Biochemist: Our starting design is an antibody Fv against a putative quinol monooxygenase from Simiduia.

The target sequence: MSATRINRFVAKAGQADALKLFLTELIPYITASPGCESCELLQQESQKTEFFIVEKWHDKAAHQASVAGFPKDKIQSAMALLAEAPQGNYYQRC

The starting Fv: VH: QVQLQQSGAELVRPGASVTLSCKASGYTFTRLDIHWVKQTPVHGLEWIGTIKPRIDVIAYNQKFKGKAILTAGKSSSTAYMELRSLTSEDSAVYYCTGSYGNLEYWGQGTLVTVSA VL: DVVMTQTPLSLPVSLGDQASISCRSSQSVLDFFGDTQLHWYLQKPGQSPNLLIYKVSNRASGVPDRFSGSGSGTDFTLKISRVEAEDLGVYFCSQSAVYPLTFGGGTKLEIK

How does it sit?

Structural biologist: Numbering sequentially along each chain, light-chain Phe32 and Phe33 of CDR-L1 reach into a hydrophobic pocket, while the heavy-chain loops lie against target Pro34 and the stretch from Ala61 to Pro71. Every structure, and every gain, loss or neutral result, is a computational estimate rather than a measurement. Each step modifies the parent sequence, meaning the best design so far.

Biochemist: What does heavy-chain R54E do? This CDR-H2 arginine rests on target Pro34.

Structural biologist: Predicted binding is greatly reduced, and no reliable pose emerges. The charge reversal or shorter reach may be responsible.

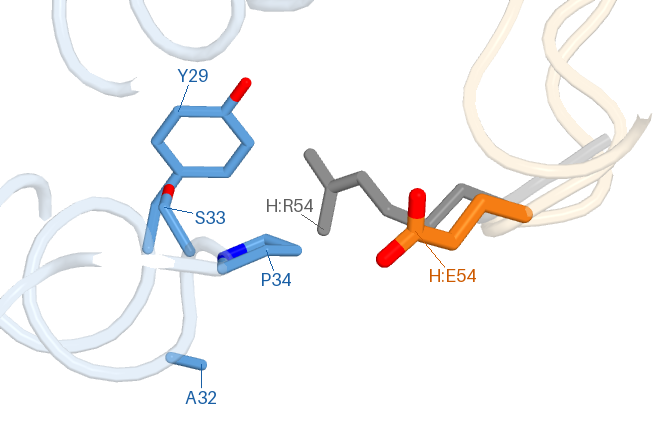
Heavy-chain R54E overlaid on the parent pose near target Tyr29 and Pro34, with the old side chain gray, the new one orange and target residues blue. Dashes in these pictures mark polar contacts in a single prediction; the text counts only contacts that most of the models share.

Biochemist: And light-chain Y99R, where the CDR-L3 tyrosine lies against target Lys72?

Structural biologist: It sharply reduces predicted binding. The placement is uncertain, but arginine would plausibly repel that lysine.

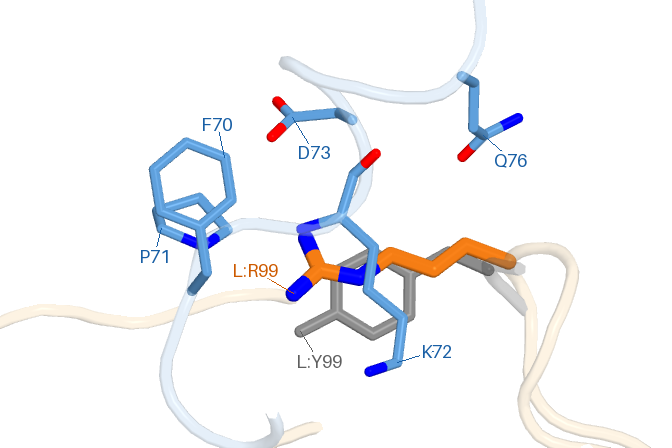
Light-chain Y99R overlaid on the parent pose near target Lys72 and Asp73.

Biochemist: Light-chain Leu101 also touches target Lys72. What about L101F?

Structural biologist: Again, predicted binding is greatly reduced. Without a dependable pose, I can only suggest that the ring is too bulky.

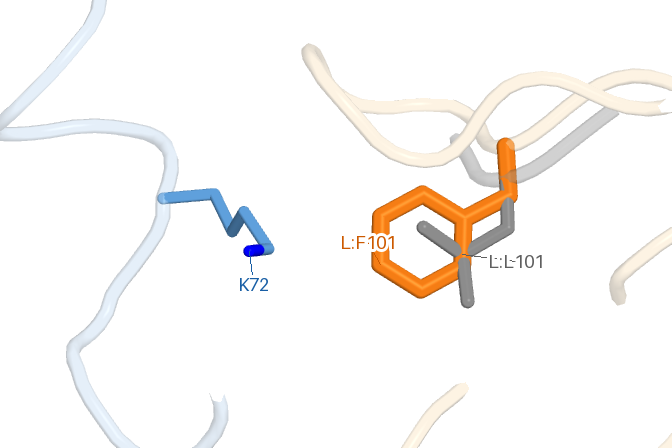
Light-chain L101F beside target Lys72.

Biochemist: The next step pairs heavy-chain V57E and N102F. Val57 grazes target Pro71, and Asn102 in CDR-H3 hydrogen-bonds to target Gln64.

Structural biologist: Predicted binding is improved, so both enter the parent sequence. Glu57 packs against target Pro71, Phe102 lies on Gln64 without the hydrogen bond, and heavy-chain Arg54 gains contact with target Tyr29. Broader packing may explain it, though neither replacement can be credited alone.

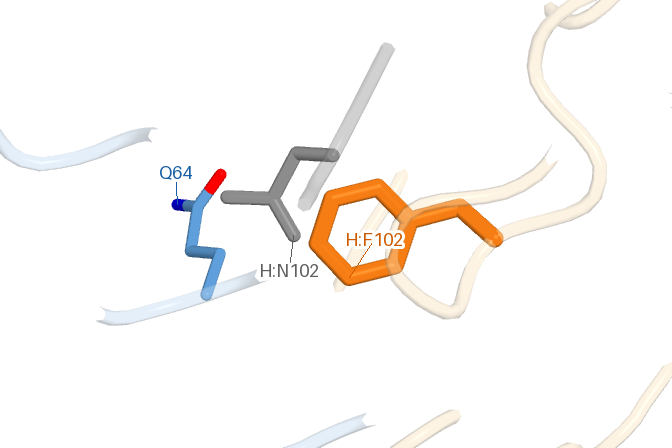
Heavy-chain N102F beside target Gln64, with the earlier binder overlaid on the new pose.

Biochemist: How does light-chain F32L fare? The ring sits among target Phe9, Phe22, Leu23, Ile75, Ala78, Met79 and Leu82.

Structural biologist: Predicted binding is reduced. Leucine keeps most of those neighbours but loses Leu23 and Leu82, so it probably underfills the pocket.

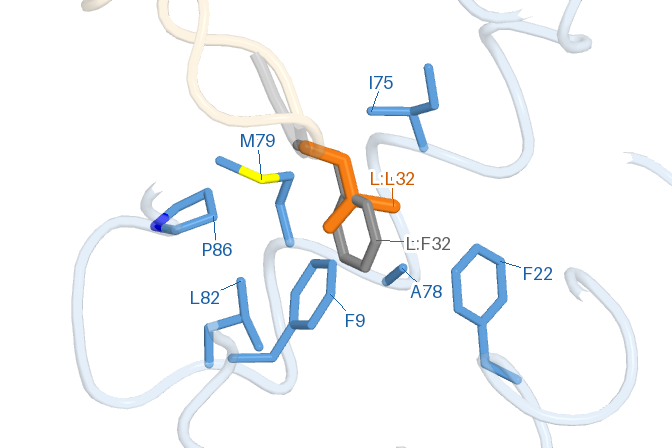
Light-chain F32L among target Phe9, Phe22, Met79 and Leu82.

Biochemist: What about light-chain F32V in that pocket, together with light-chain S96Y? Ser96 has a backbone hydrogen bond to target Lys72.

Structural biologist: The pair greatly reduces predicted binding and leaves no trustworthy pose. Valine would fill even less of the pocket, and tyrosine might crowd CDR-L3, but their effects cannot be separated.

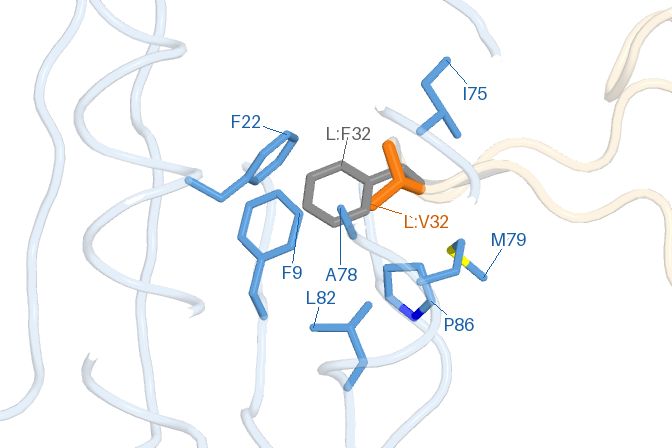
Light-chain F32V among target Phe9, Phe22, Ile75 and Met79.

Biochemist: Light-chain Asp35 forms a salt bridge with target Arg5. What happens with D35Q?

Structural biologist: That reduces predicted binding. Neutral glutamine only brushes Arg5, and light-chain Leu30 loses target Ala85 and Pro86. The missing charge pair is a likely cause.

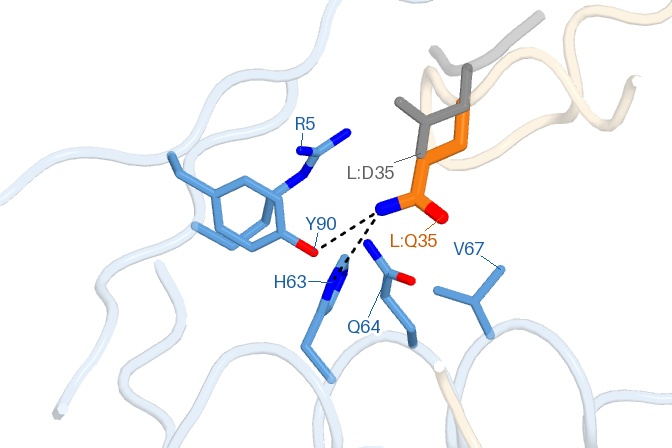
Light-chain D35Q near target Arg5, His63, Gln64 and Val67.

Biochemist: And light-chain D35E, facing the same arginine?

Structural biologist: Predicted binding is reduced here too. The salt bridge survives, so the contacts don't explain the loss. Perhaps aspartate's shorter length matters as well as its charge.

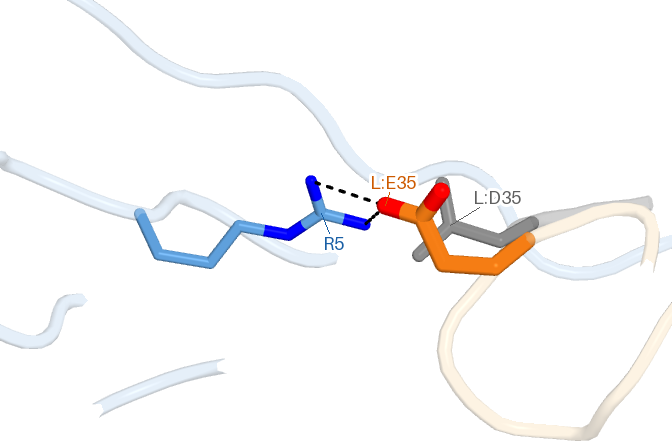
Light-chain D35E beside target Arg5.

Biochemist: Heavy-chain Asp33, in CDR-H1, hardly reaches target Ala68 and Gly69. What does D33V give?

Structural biologist: Improved predicted binding, and the replacement is carried forward. Valine settles against target Ala68, while heavy-chain Lys52 gains a hydrogen bond to the backbone of target Phe70. A small nonpolar group probably suits this patch better than a carboxylate, which is costly to shield from water.

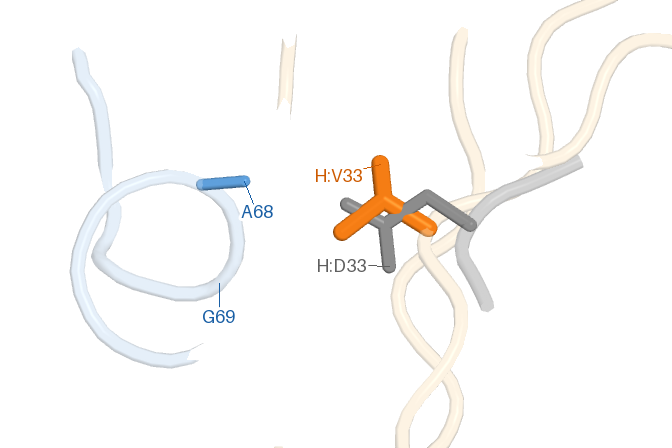
Heavy-chain D33V beside target Ala68 and Gly69.

Biochemist: Next come heavy-chain I55F and light-chain L101R together. Ile55 contacts target Pro71, and Leu101 now only skims target Lys72.

Structural biologist: Predicted binding is reduced. Phe55 loses the proline, Arg101 finds no stable partner, and heavy-chain Val33 and Arg54 part from target Ala68 and Tyr29, respectively. The ring may displace its loop, but either replacement could be responsible.

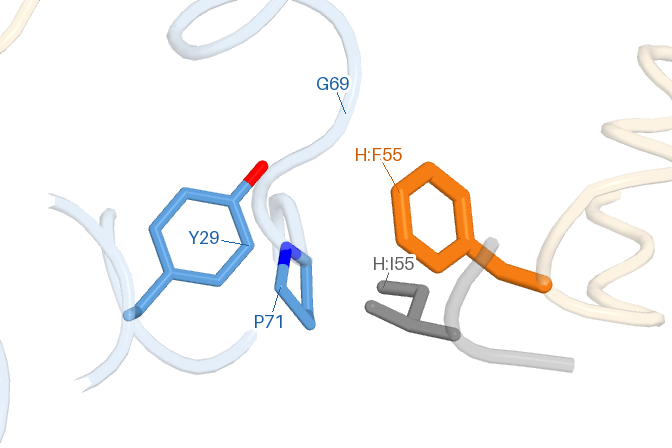
Heavy-chain I55F near target Tyr29, Gly69 and Pro71.

Biochemist: What about heavy-chain V33W, replacing the valine on target Ala68?

Structural biologist: There is a large reduction in predicted binding. Tryptophan touches target Ala68 and Gly69, but heavy-chain Lys52 loses its hydrogen bond to the first and its packing on the second. The indole seems to push its neighbour aside.

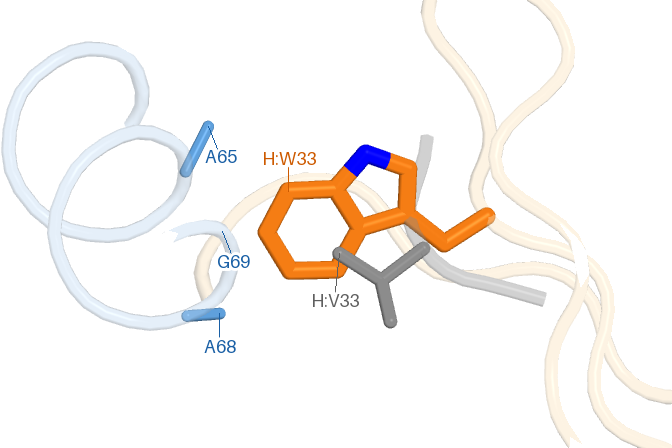
Heavy-chain V33W near target Ala65, Ala68 and Gly69.

Biochemist: Light-chain Phe33 touches target Leu26, Val67 and Ile75, with backbone hydrogen bonds to Arg5 and Asn7. How about F33Y?

Structural biologist: Predicted binding is essentially unchanged, so the parent sequence keeps phenylalanine. Tyrosine retains those contacts except Leu26, and some packing appears elsewhere. The hydroxyl seems tolerated without adding anything.

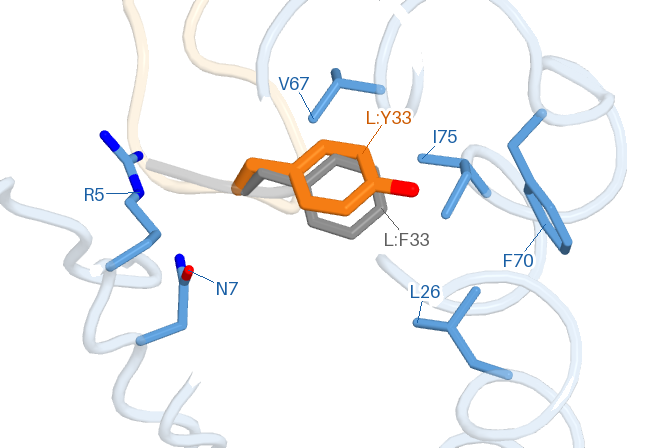
Light-chain F33Y among target Arg5, Asn7, Leu26, Val67 and Ile75.

Biochemist: And light-chain G34I? The glycine lightly touches target Arg5, Asn7 and Pro86 through Gly88.

Structural biologist: Predicted binding is strongly reduced. Isoleucine packs against target Asn7 and Pro86 through Gly88, but light-chain Phe33 loses its hydrogen bond to Asn7, and light-chain Asp35 its salt bridge. The loop probably depends on glycine's small size or backbone freedom.

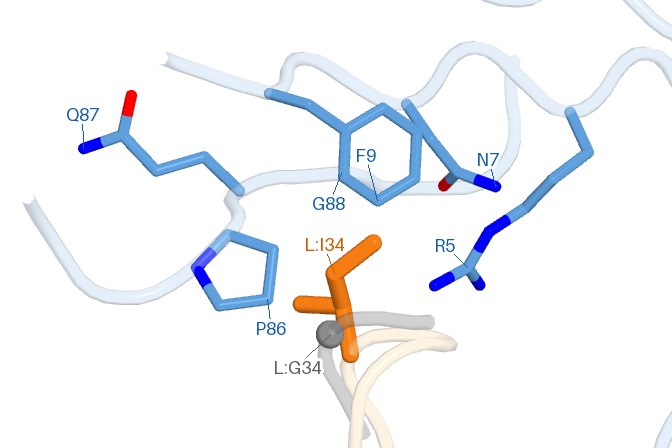
Light-chain G34I near target Arg5, Asn7 and Pro86 through Gly88.

Biochemist: Heavy-chain Lys52 hydrogen-bonds to the target backbone at Ala68 and Phe70 and rests on Gly69. What follows from K52L?

Structural biologist: Predicted binding is greatly improved, giving a new parent sequence. Leucine covers target Gly69 and Pro71. Heavy-chain Ile55 takes over from Arg54 against target Tyr29, and heavy-chain Phe102 gains target Lys60 and Ala61, although heavy-chain Glu57 leaves Pro71. Lysine's hydrogen bonds may not have repaid the cost of burying its charge.

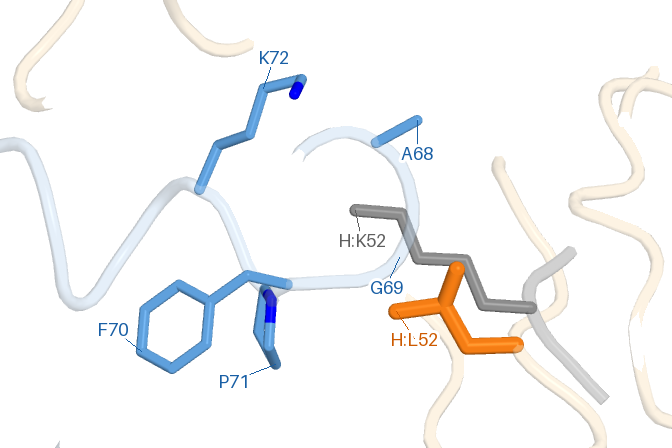
Heavy-chain K52L beside target Ala68 through Lys72.

Biochemist: What if heavy-chain Y100F accompanies light-chain G34F? Tyr100 lies on target Ala65, and Gly34 is close to target Pro86.

Structural biologist: Together they greatly reduce predicted binding. Phe100 keeps Ala65, and Phe34 meets target Pro86 through Gly88, while light-chain Leu30 loses target Ala85. Given G34I, I suspect the glycine replacement, but Y100F is untested alone.

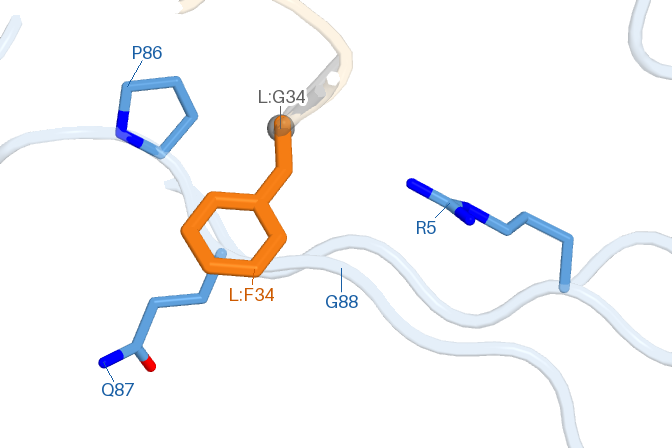
Light-chain G34F near target Arg5 and Pro86 through Gly88.

Biochemist: And heavy-chain L52K with Y100R? Leu52 covers target Gly69 and Pro71, and Tyr100 still meets Ala65.

Structural biologist: Predicted binding is much reduced. Lys52 recovers its earlier hydrogen bonds, and Arg100 makes a backbone-to-backbone hydrogen bond with target Ala65. Undoing K52L could account for the loss, so arginine's share is unclear.

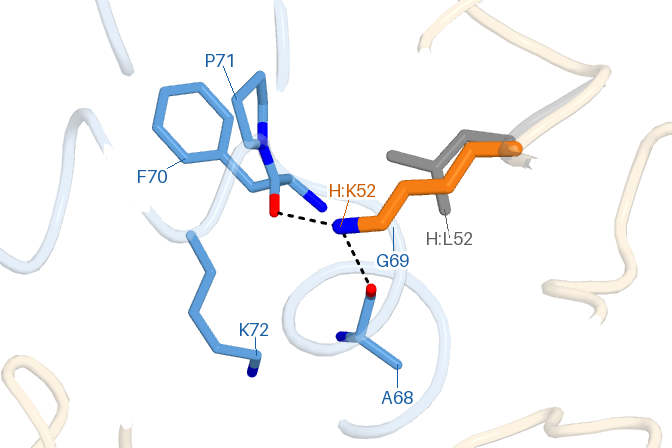
Heavy-chain L52K beside target Ala68 through Lys72.

Biochemist: Which design comes out best?

Structural biologist: The one carrying heavy-chain D33V, K52L, V57E and N102F, with the light chain unaltered. Its predicted binding is greatly improved over the start, and its interface is modelled with confidence.

Its sequence: VH: QVQLQQSGAELVRPGASVTLSCKASGYTFTRLVIHWVKQTPVHGLEWIGTILPRIDEIAYNQKFKGKAILTAGKSSSTAYMELRSLTSEDSAVYYCTGSYGFLEYWGQGTLVTVSA VL: DVVMTQTPLSLPVSLGDQASISCRSSQSVLDFFGDTQLHWYLQKPGQSPNLLIYKVSNRASGVPDRFSGSGSGTDFTLKISRVEAEDLGVYFCSQSAVYPLTFGGGTKLEIK

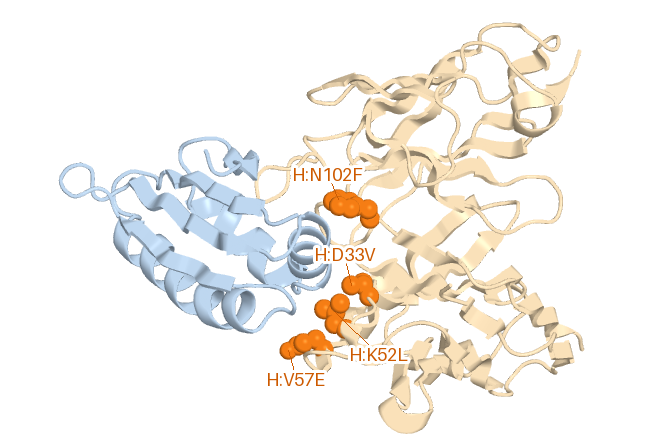
The final complex, with the target pale blue, the binder pale orange and side chains that differ from the start as orange spheres.

Biochemist: So what does this target want from a binder?

Structural biologist: On the light chain, the predictions favor phenylalanine at 32 filling the hydrophobic pocket, phenylalanine or tyrosine at 33, glycine at 34, and aspartate at 35 paired with target Arg5. They also favor keeping light-chain Tyr99 and Leu101 against target Lys72.

On the heavy chain, they favor modest nonpolar side chains, Val33 and Leu52, over target Ala68 through Pro71, with Arg54 kept beside target Pro34. Heavy-chain Glu57 and Phe102 are supported only as a pair.

They disfavor charge at heavy-chain 33 and 52, glutamate at heavy-chain 54, and arginine at light-chain 99. Extra bulk also fares poorly at heavy-chain 33 and light-chain 34 and 101, and a new contact seems worth little when it costs neighbouring residues theirs.